Q: The target is molybdopterin converting factor subunit 1, from Pseudomonadota: MVKLMYFAQLAETLDCTSEQVTLPVSVGNVSQLVDWLGRREDACWKALAGDKVAVMVNRQPSGPETAIKDGDEIAFIPERLK

The starting binder is a nanobody: QLQLVETGGGLVKPGGSLRLSCVVSGFSIEDYFMAWVRQAPGKELEWVSSIVVHLNFIYYEDSVKGRFTISTDNAKNTLYLQMSSLKPEDTAVYYCARIRFIYYRPYLDHWGQGTQVTVSS

Predicted structure:
């Protein structure tokens, strides 16, 4: 299981501040996580694929290829907080 | 024009302390992700610490955790790195940088000229 956190206007857009999820085997990195979340029925989840969204894995600025494993905390933070 | 100016480096003995300062002009550090990075001779650039001031989101690289402290003075638009218990492995040029993101890929779009830290007996 991993903990997902959504900050600032992302939390408002998604109507969600955090959740814990069990990832499918096909989701092993940040890029795959963003794709998987964006396949949800509500189109608001595609906001996570925005070009100015920071992703932090265990508080470290991370890129699309960064691995994700059980127990990780993943934060989605808009680059600008307005 | 954006400018980041690092100061406070020098030669210290192992176990010593230094405080690095980064004075920023042209943007507010409160609005961005800020970092200290370093590069030792012959090595790749290494992330040392980062901060998102507004969210109090602070990261330290494992080898400096407990020894280094990142902080800000927002009124002076200044980023600090307090370094304690310095080791020869900490010898590097230290840069203050602004982190940006494109499709959740981090990159450093502005950084200073760096300040040399040398830890030697």
């Amino acid at each position: 299981m991993v903990k997902l956190m959504y900050f600032a206007q992302l939390a408002e857009t998604l109507d969600c501040t955090s959740e814990q999820v069990t990832l499918p085997v096909s989701v092993g990195n940040v890029s795959q996580l963003v794709d998987w979340l964006g396949r949800r029925e509500d189109a608001c989840w595609k906001a996570l694929a925005g070009d100015k969204v920071a992703v932090m894995v265990n508080r470290q600025p991370s890129g699309p290829e960064t691995a994700i494993k059980d127990g990780d905390e993943i934060a989605f933070i808009p680059e600008r907080l307005k | 024009q954006l400018q980041l100016v690092e100061t406070g480096g020098g030669l210290v003995k192992p176990g010593g302390s230094l405080r690095l300062s980064c004075v920023v002009s042209g943007f507010s550090i409160e609005d961005y992700f800020m970092a200290w990075v370093r590069q030792a001779p012959g090595k790749e650039l290494e992330w040392v610490s980062s901060i998102v001031v507004h969210l109090n989101f602070i990261y330290y690289e494992d080898s400096v955790k407990g020894r280094f402290t990142i902080s800000t003075d927002n009124a002076k638009n200044t980023l600090y790195l307090q370094m304690s218990s310095l080791k020869p492995e900490d010898t590097a040029v230290y840069y203050c940088a602004r982190i940006r993101f494109i499709y959740y890929r981090p990159y450093l779009d502005h950084w200073g000229q760096g300040t040399q830290v040398t830890v030697s007996s």

All structures and outcomes here are computed predictions, with no experimental check.

True or false: P106V, in the binder's CDR3 (numbering sequentially along each chain), strengthens predicted binding.

A: False; predicted binding gets weaker. Binder Pro106 rests against Pro61 and Ser62 in a target loop, and with valine the complex has no reliable pose. Proline's rigid ring may help shape CDR3 for that contact.

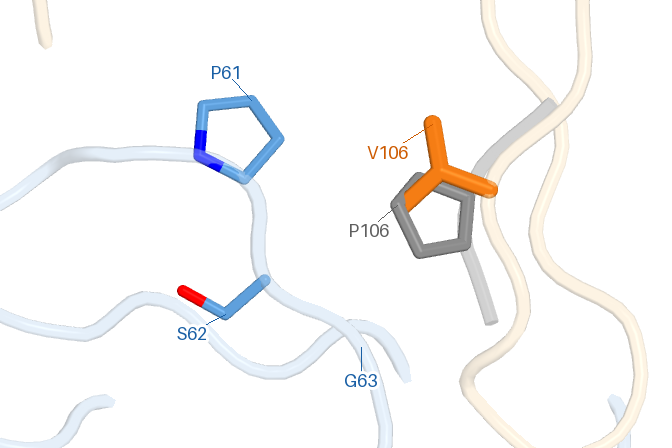
P106V beside target Pro61 and Ser62, with the old side chain gray, the new one orange and target residues blue. These views use one predicted model apiece and draw its polar contacts as dashes; the description keeps to bonds found in a majority of the models.

Q: Does F101Q, also in CDR3, compromise recognition of the target?

A: Yes, modelled recognition is compromised. Binder Phe101 lies against target Ala54, Pro61 and Glu79. The mutant's placement is uncertain, but polar glutamine plausibly suits this partly nonpolar patch less well.

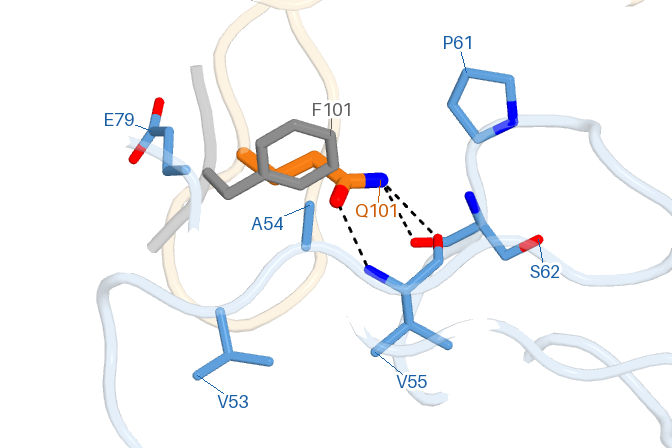
F101Q near target Ala54, Pro61 and Glu79.

Q: Should Y59N, in CDR2, be considered a downgrade from the best design so far?

A: Yes, a predicted downgrade. Binder Tyr59 leans on target Arg59 and Gln60, whereas asparagine yields no dependable arrangement. It may be too small to replace the ring's broad surface.

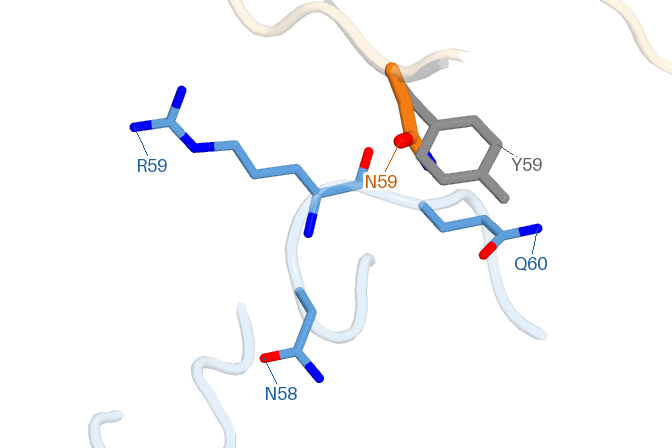
Y59N near target Asn58, Arg59 and Gln60.

Q: If we make Y59Q, do we lose affinity?

A: Yes, predicted affinity falls sharply. Glutamine reaches further than asparagine, yet no trustworthy pose emerges to replace tyrosine's contacts with target Arg59 and Gln60. The contacts do not explain why this loss is larger.

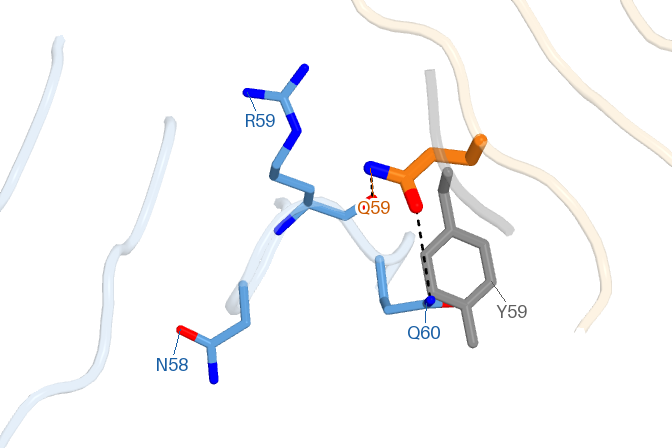
Y59Q beside target Arg59 and Gln60.

Q: True or false: Y59K strengthens binding to the target.

A: False; computed binding weakens, and the binder's position becomes unclear. Lysine could repel target Arg59, but the neutral substitutions also lose, so the missing ring is the likelier common cause.

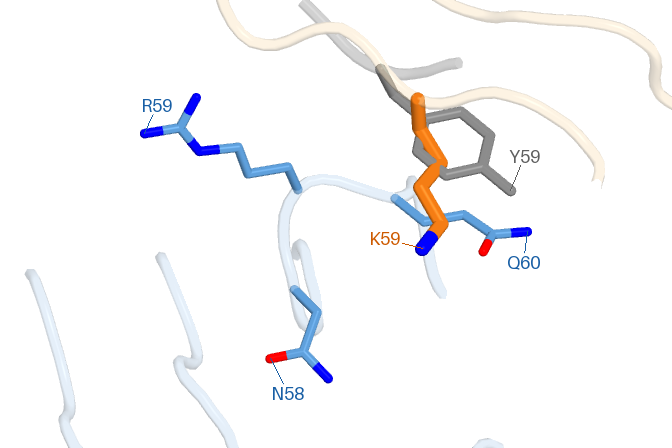
Y59K with target Arg59 and Gln60.

Q: Back in CDR3, does F101L compromise recognition?

A: Yes, predicted recognition suffers greatly, with no convincing pose. Leucine stays hydrophobic, so that alone seems insufficient against target Ala54, Pro61 and Glu79. Together with F101Q, this suggests that phenylalanine's size or flat shape matters.

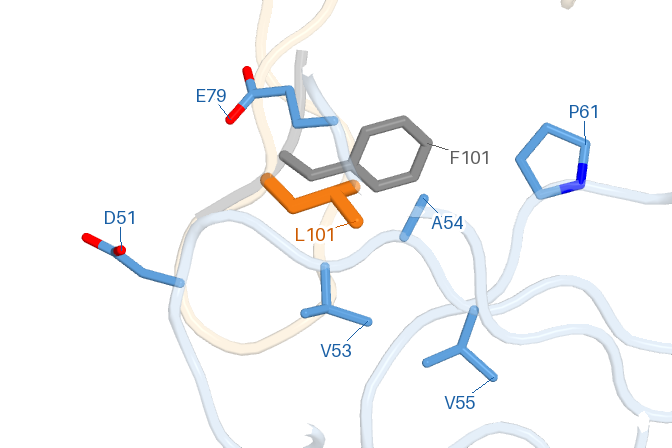
F101L near target Ala54, Pro61 and Glu79.

Q: Is the neighbouring substitution R100Q a downgrade?

A: Yes, it is predicted to be. Binder Arg100 forms a salt bridge with target Glu79, although it also lies near the positive target Lys52. Glutamine removes both attraction and repulsion. The mutant's pose is unresolved, but the attraction may matter more in this design.

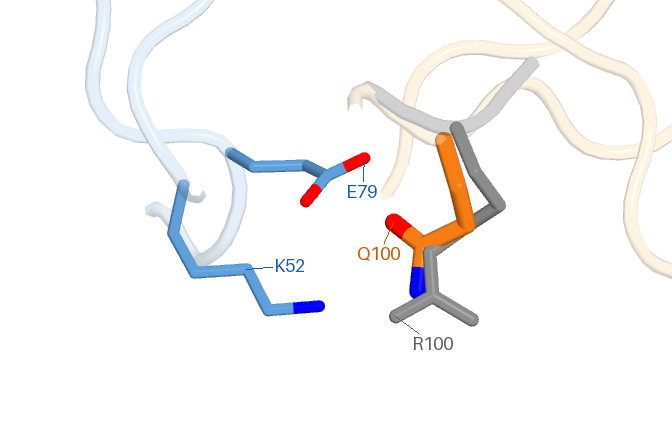
R100Q beside target Lys52 and Glu79.

Q: If we make R100N, do we lose affinity?

A: Yes, expected affinity falls, again without a settled pose. Asparagine is short and neutral, so it probably cannot replace arginine's reach or charge opposite target Glu79.

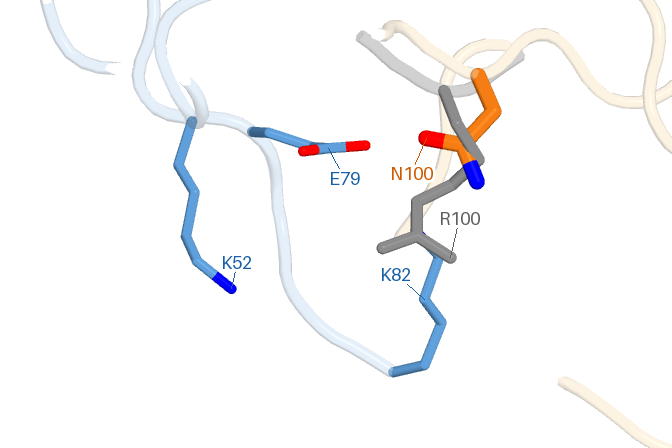
R100N near target Lys52, Glu79 and Lys82.

Q: True or false: Y59I, in CDR2, strengthens binding.

A: False; modelled binding gets weaker, and no clear arrangement emerges. Isoleucine offers a nonpolar surface, but its branched shape may fit target Arg59 and Gln60 less well than a flat ring.

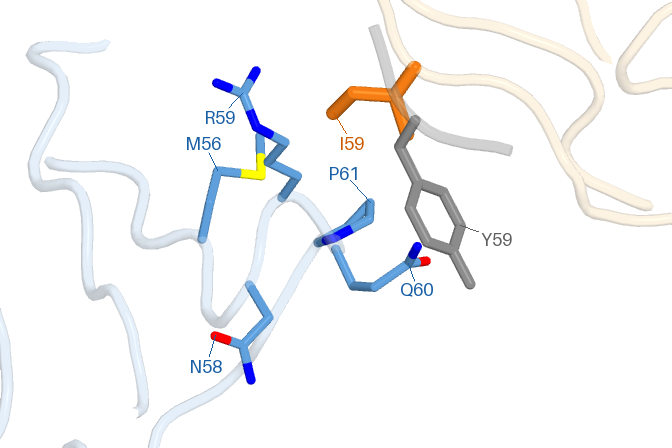
Y59I among target Met56, Arg59, Gln60 and Pro61.

Q: Does F33A, in CDR1, compromise recognition?

A: No, predicted recognition is essentially unaffected. Binder Phe33 touches target Ala54, Met56, Ile77 and Glu79. Alanine makes no consistent contact, and binder Phe57 also loses touch with target Ile77. The contacts do not explain why this costs so little. The substitution is not carried forward.

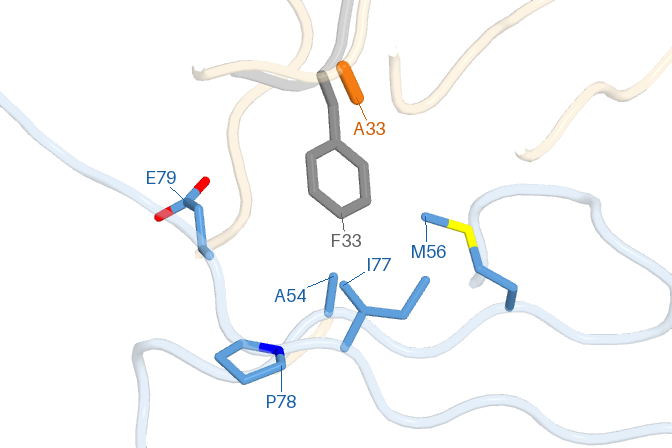
F33A near target Ala54, Met56, Ile77 and Glu79.

Q: Should the CDR2 mutant I58P count as a downgrade?

A: No, it is essentially a lateral move in the predictions. Isoleucine and proline both merely graze target Arg59, so this side chain probably contributes little. Binder Ile58 stays.

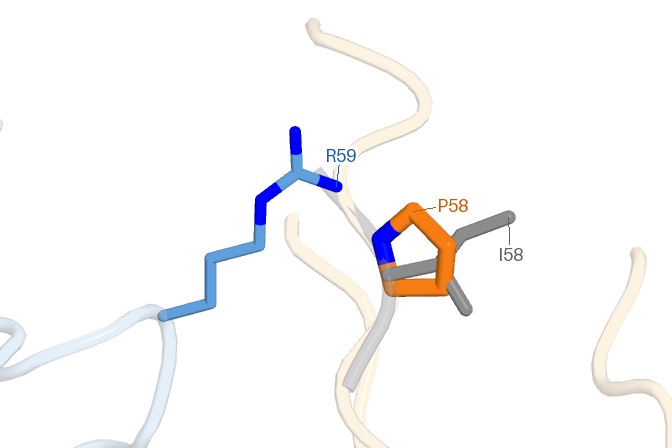
I58P beside target Arg59.

Q: If we make Y59T, do we lose affinity?

A: Yes, computed affinity falls, and the binder cannot be placed reliably. Threonine keeps a hydroxyl but lacks the ring that covers target Arg59 and Gln60. Every substitution tried here removes that ring and loses, which points to aromatic packing.

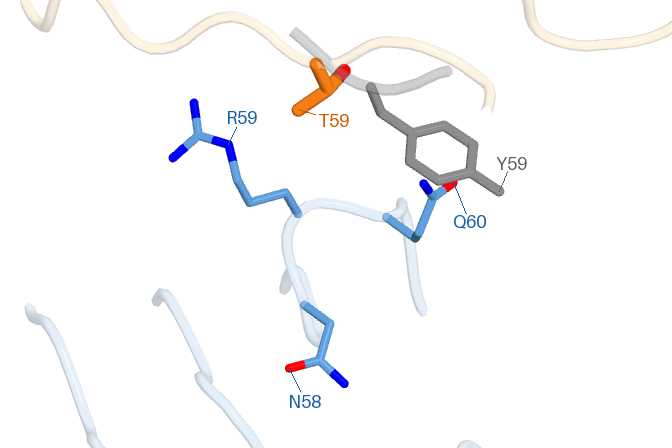
Y59T with target Asn58, Arg59 and Gln60.

Q: True or false: Y32E, in CDR1, strengthens binding.

A: True, predicted binding improves, and this mutant replaces the start as the best design so far. Binder Tyr32 lies against target Arg80 and hydrogen-bonds to it. Glutamate might seem a natural partner for arginine, but it holds no persistent target contact.

Elsewhere, binder Val52 gains contact with target Met56 and Ile77, and binder Tyr104 hydrogen-bonds to the backbone of target Leu48. Binder Arg100 no longer sits near target Lys52. On the other hand, binder Tyr59 loses target Arg59, and binder Phe101 loses target Glu79. The benefit may therefore be indirect, through a shift in how the binder sits.

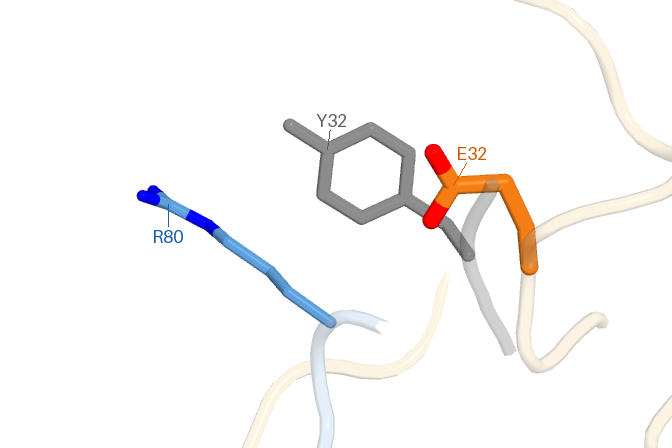
Y32E beside target Arg80.

Q: With Glu32 in place, does F57Y in CDR2 compromise recognition?

A: No, modelled recognition improves. In the best design so far, binder Phe57 touches target Phe7 and Arg59. Tyrosine keeps those, adds target Met5, Met56, Ala75 and Ile77, and hydrogen-bonds to target Glu73. It seems well suited to hydrophobic strands with an acidic residue alongside.

Binder Tyr59 and Phe101 also regain their lost contacts, while binder Val52 loses target Met56, and binder Tyr104 loses target Ala54 and Phe76. F57Y is carried forward.

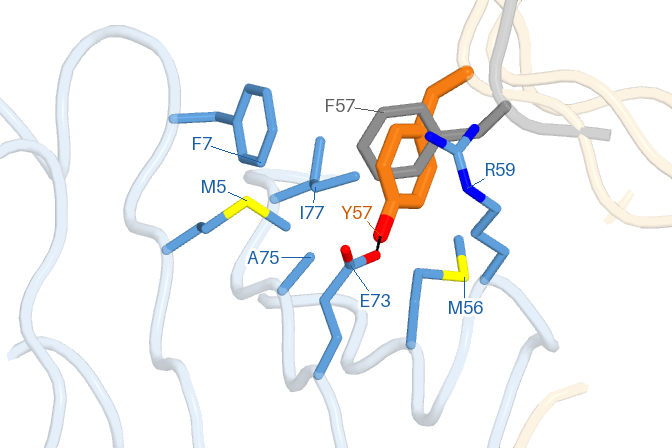
F57Y among target Met5, Phe7, Met56, Arg59, Glu73 and Ile77.

Q: Is adding H54Y, also in CDR2, a downgrade?

A: No, the prediction is about level. Either ring rests on target Leu81, and the larger one finds no additional partner. Binder His54 stays.

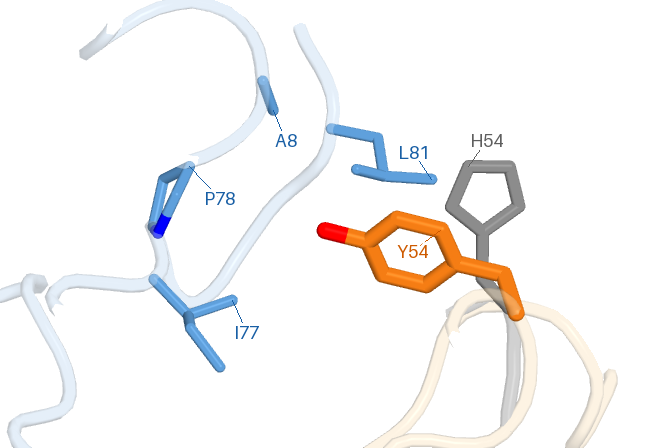
H54Y near target Ile77, Pro78 and Leu81.

Q: If we make Y104K in CDR3, do we lose affinity?

A: No, we gain predicted affinity. Binder Tyr104 at this stage touches target Val34, Ala49, Val55, Gly63 and Pro64, and hydrogen-bonds to the backbone of Leu48. Lysine keeps the packing with target Ala49 and Pro64 and bonds to the backbone of Leu48, Gly50 and Val53. Its flexible chain probably brings its charged amino group within reach of a cluster of carbonyl oxygens.

That apparently outweighs losses nearby: binder Arg100's packing and Phe101's backbone hydrogen bond with target Glu79, and the backbone pairing of binder Tyr103 with target Asp51. Y104K is kept.

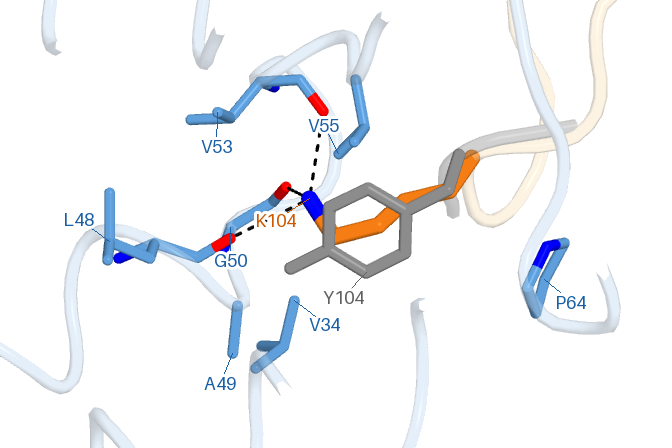
Y104K among target Leu48, Ala49, Gly50, Val53 and Pro64.

Q: True or false: Y57M, in CDR2 of that design, strengthens binding.

A: False; binding is predicted to weaken. Methionine retains most of tyrosine's hydrophobic contacts but loses target Met5 and the hydrogen bond to target Glu73. Binder Ile58 also loses a backbone hydrogen bond to target Arg59, though binder Phe101 regains its bond to target Glu79. Since phenylalanine also trails tyrosine, the hydroxyl probably matters. Binder Tyr57 stays.

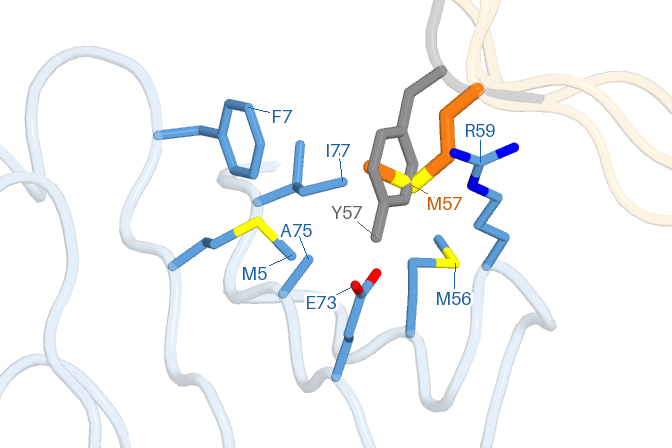
Y57M near target Met5, Phe7, Met56, Arg59 and Glu73.

Q: Which design comes out best overall?

A: The one combining Y32E, F57Y and Y104K. It is predicted to be far better than the start, with a confidently modelled interface: QLQLVETGGGLVKPGGSLRLSCVVSGFSIEDEFMAWVRQAPGKELEWVSSIVVHLNYIYYEDSVKGRFTISTDNAKNTLYLQMSSLKPEDTAVYYCARIRFIYKRPYLDHWGQGTQVTVSS

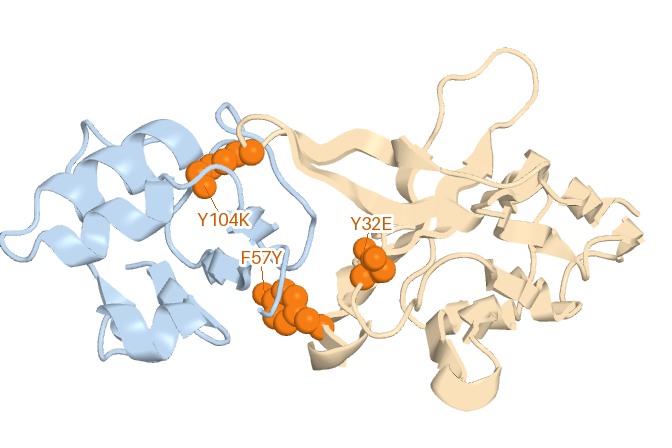
The whole final complex, with the target pale blue, the binder pale orange and the side chains that differ from the start as orange spheres.

Q: What does this target want from a binder?

A: The predictions favor a CDR2 that covers the target's hydrophobic strands around Phe7, Met56 and Ile77, with binder Tyr57 supplying both a ring and a hydrogen bond to target Glu73. They favor aromatic rings at binder positions 59 and 101, proline at 106 against the target's Pro61 loop, and lysine at 104 to donate hydrogen bonds to the target backbone. Binder Trp47 and Leu55 add packing, and binder Arg105 forms a salt bridge with target Glu65, though no mutant tests these.

On the binder, glutamate is preferred to tyrosine at 32 despite lacking a steady contact, while 33, 54 and 58 tolerate the substitutions tried. The predictions argue against nonaromatic replacements at 59 or 101, even hydrophobic ones, and against valine at 106, neutral amides at 100 in the starting design, and giving up the hydroxyl-bearing ring at 57.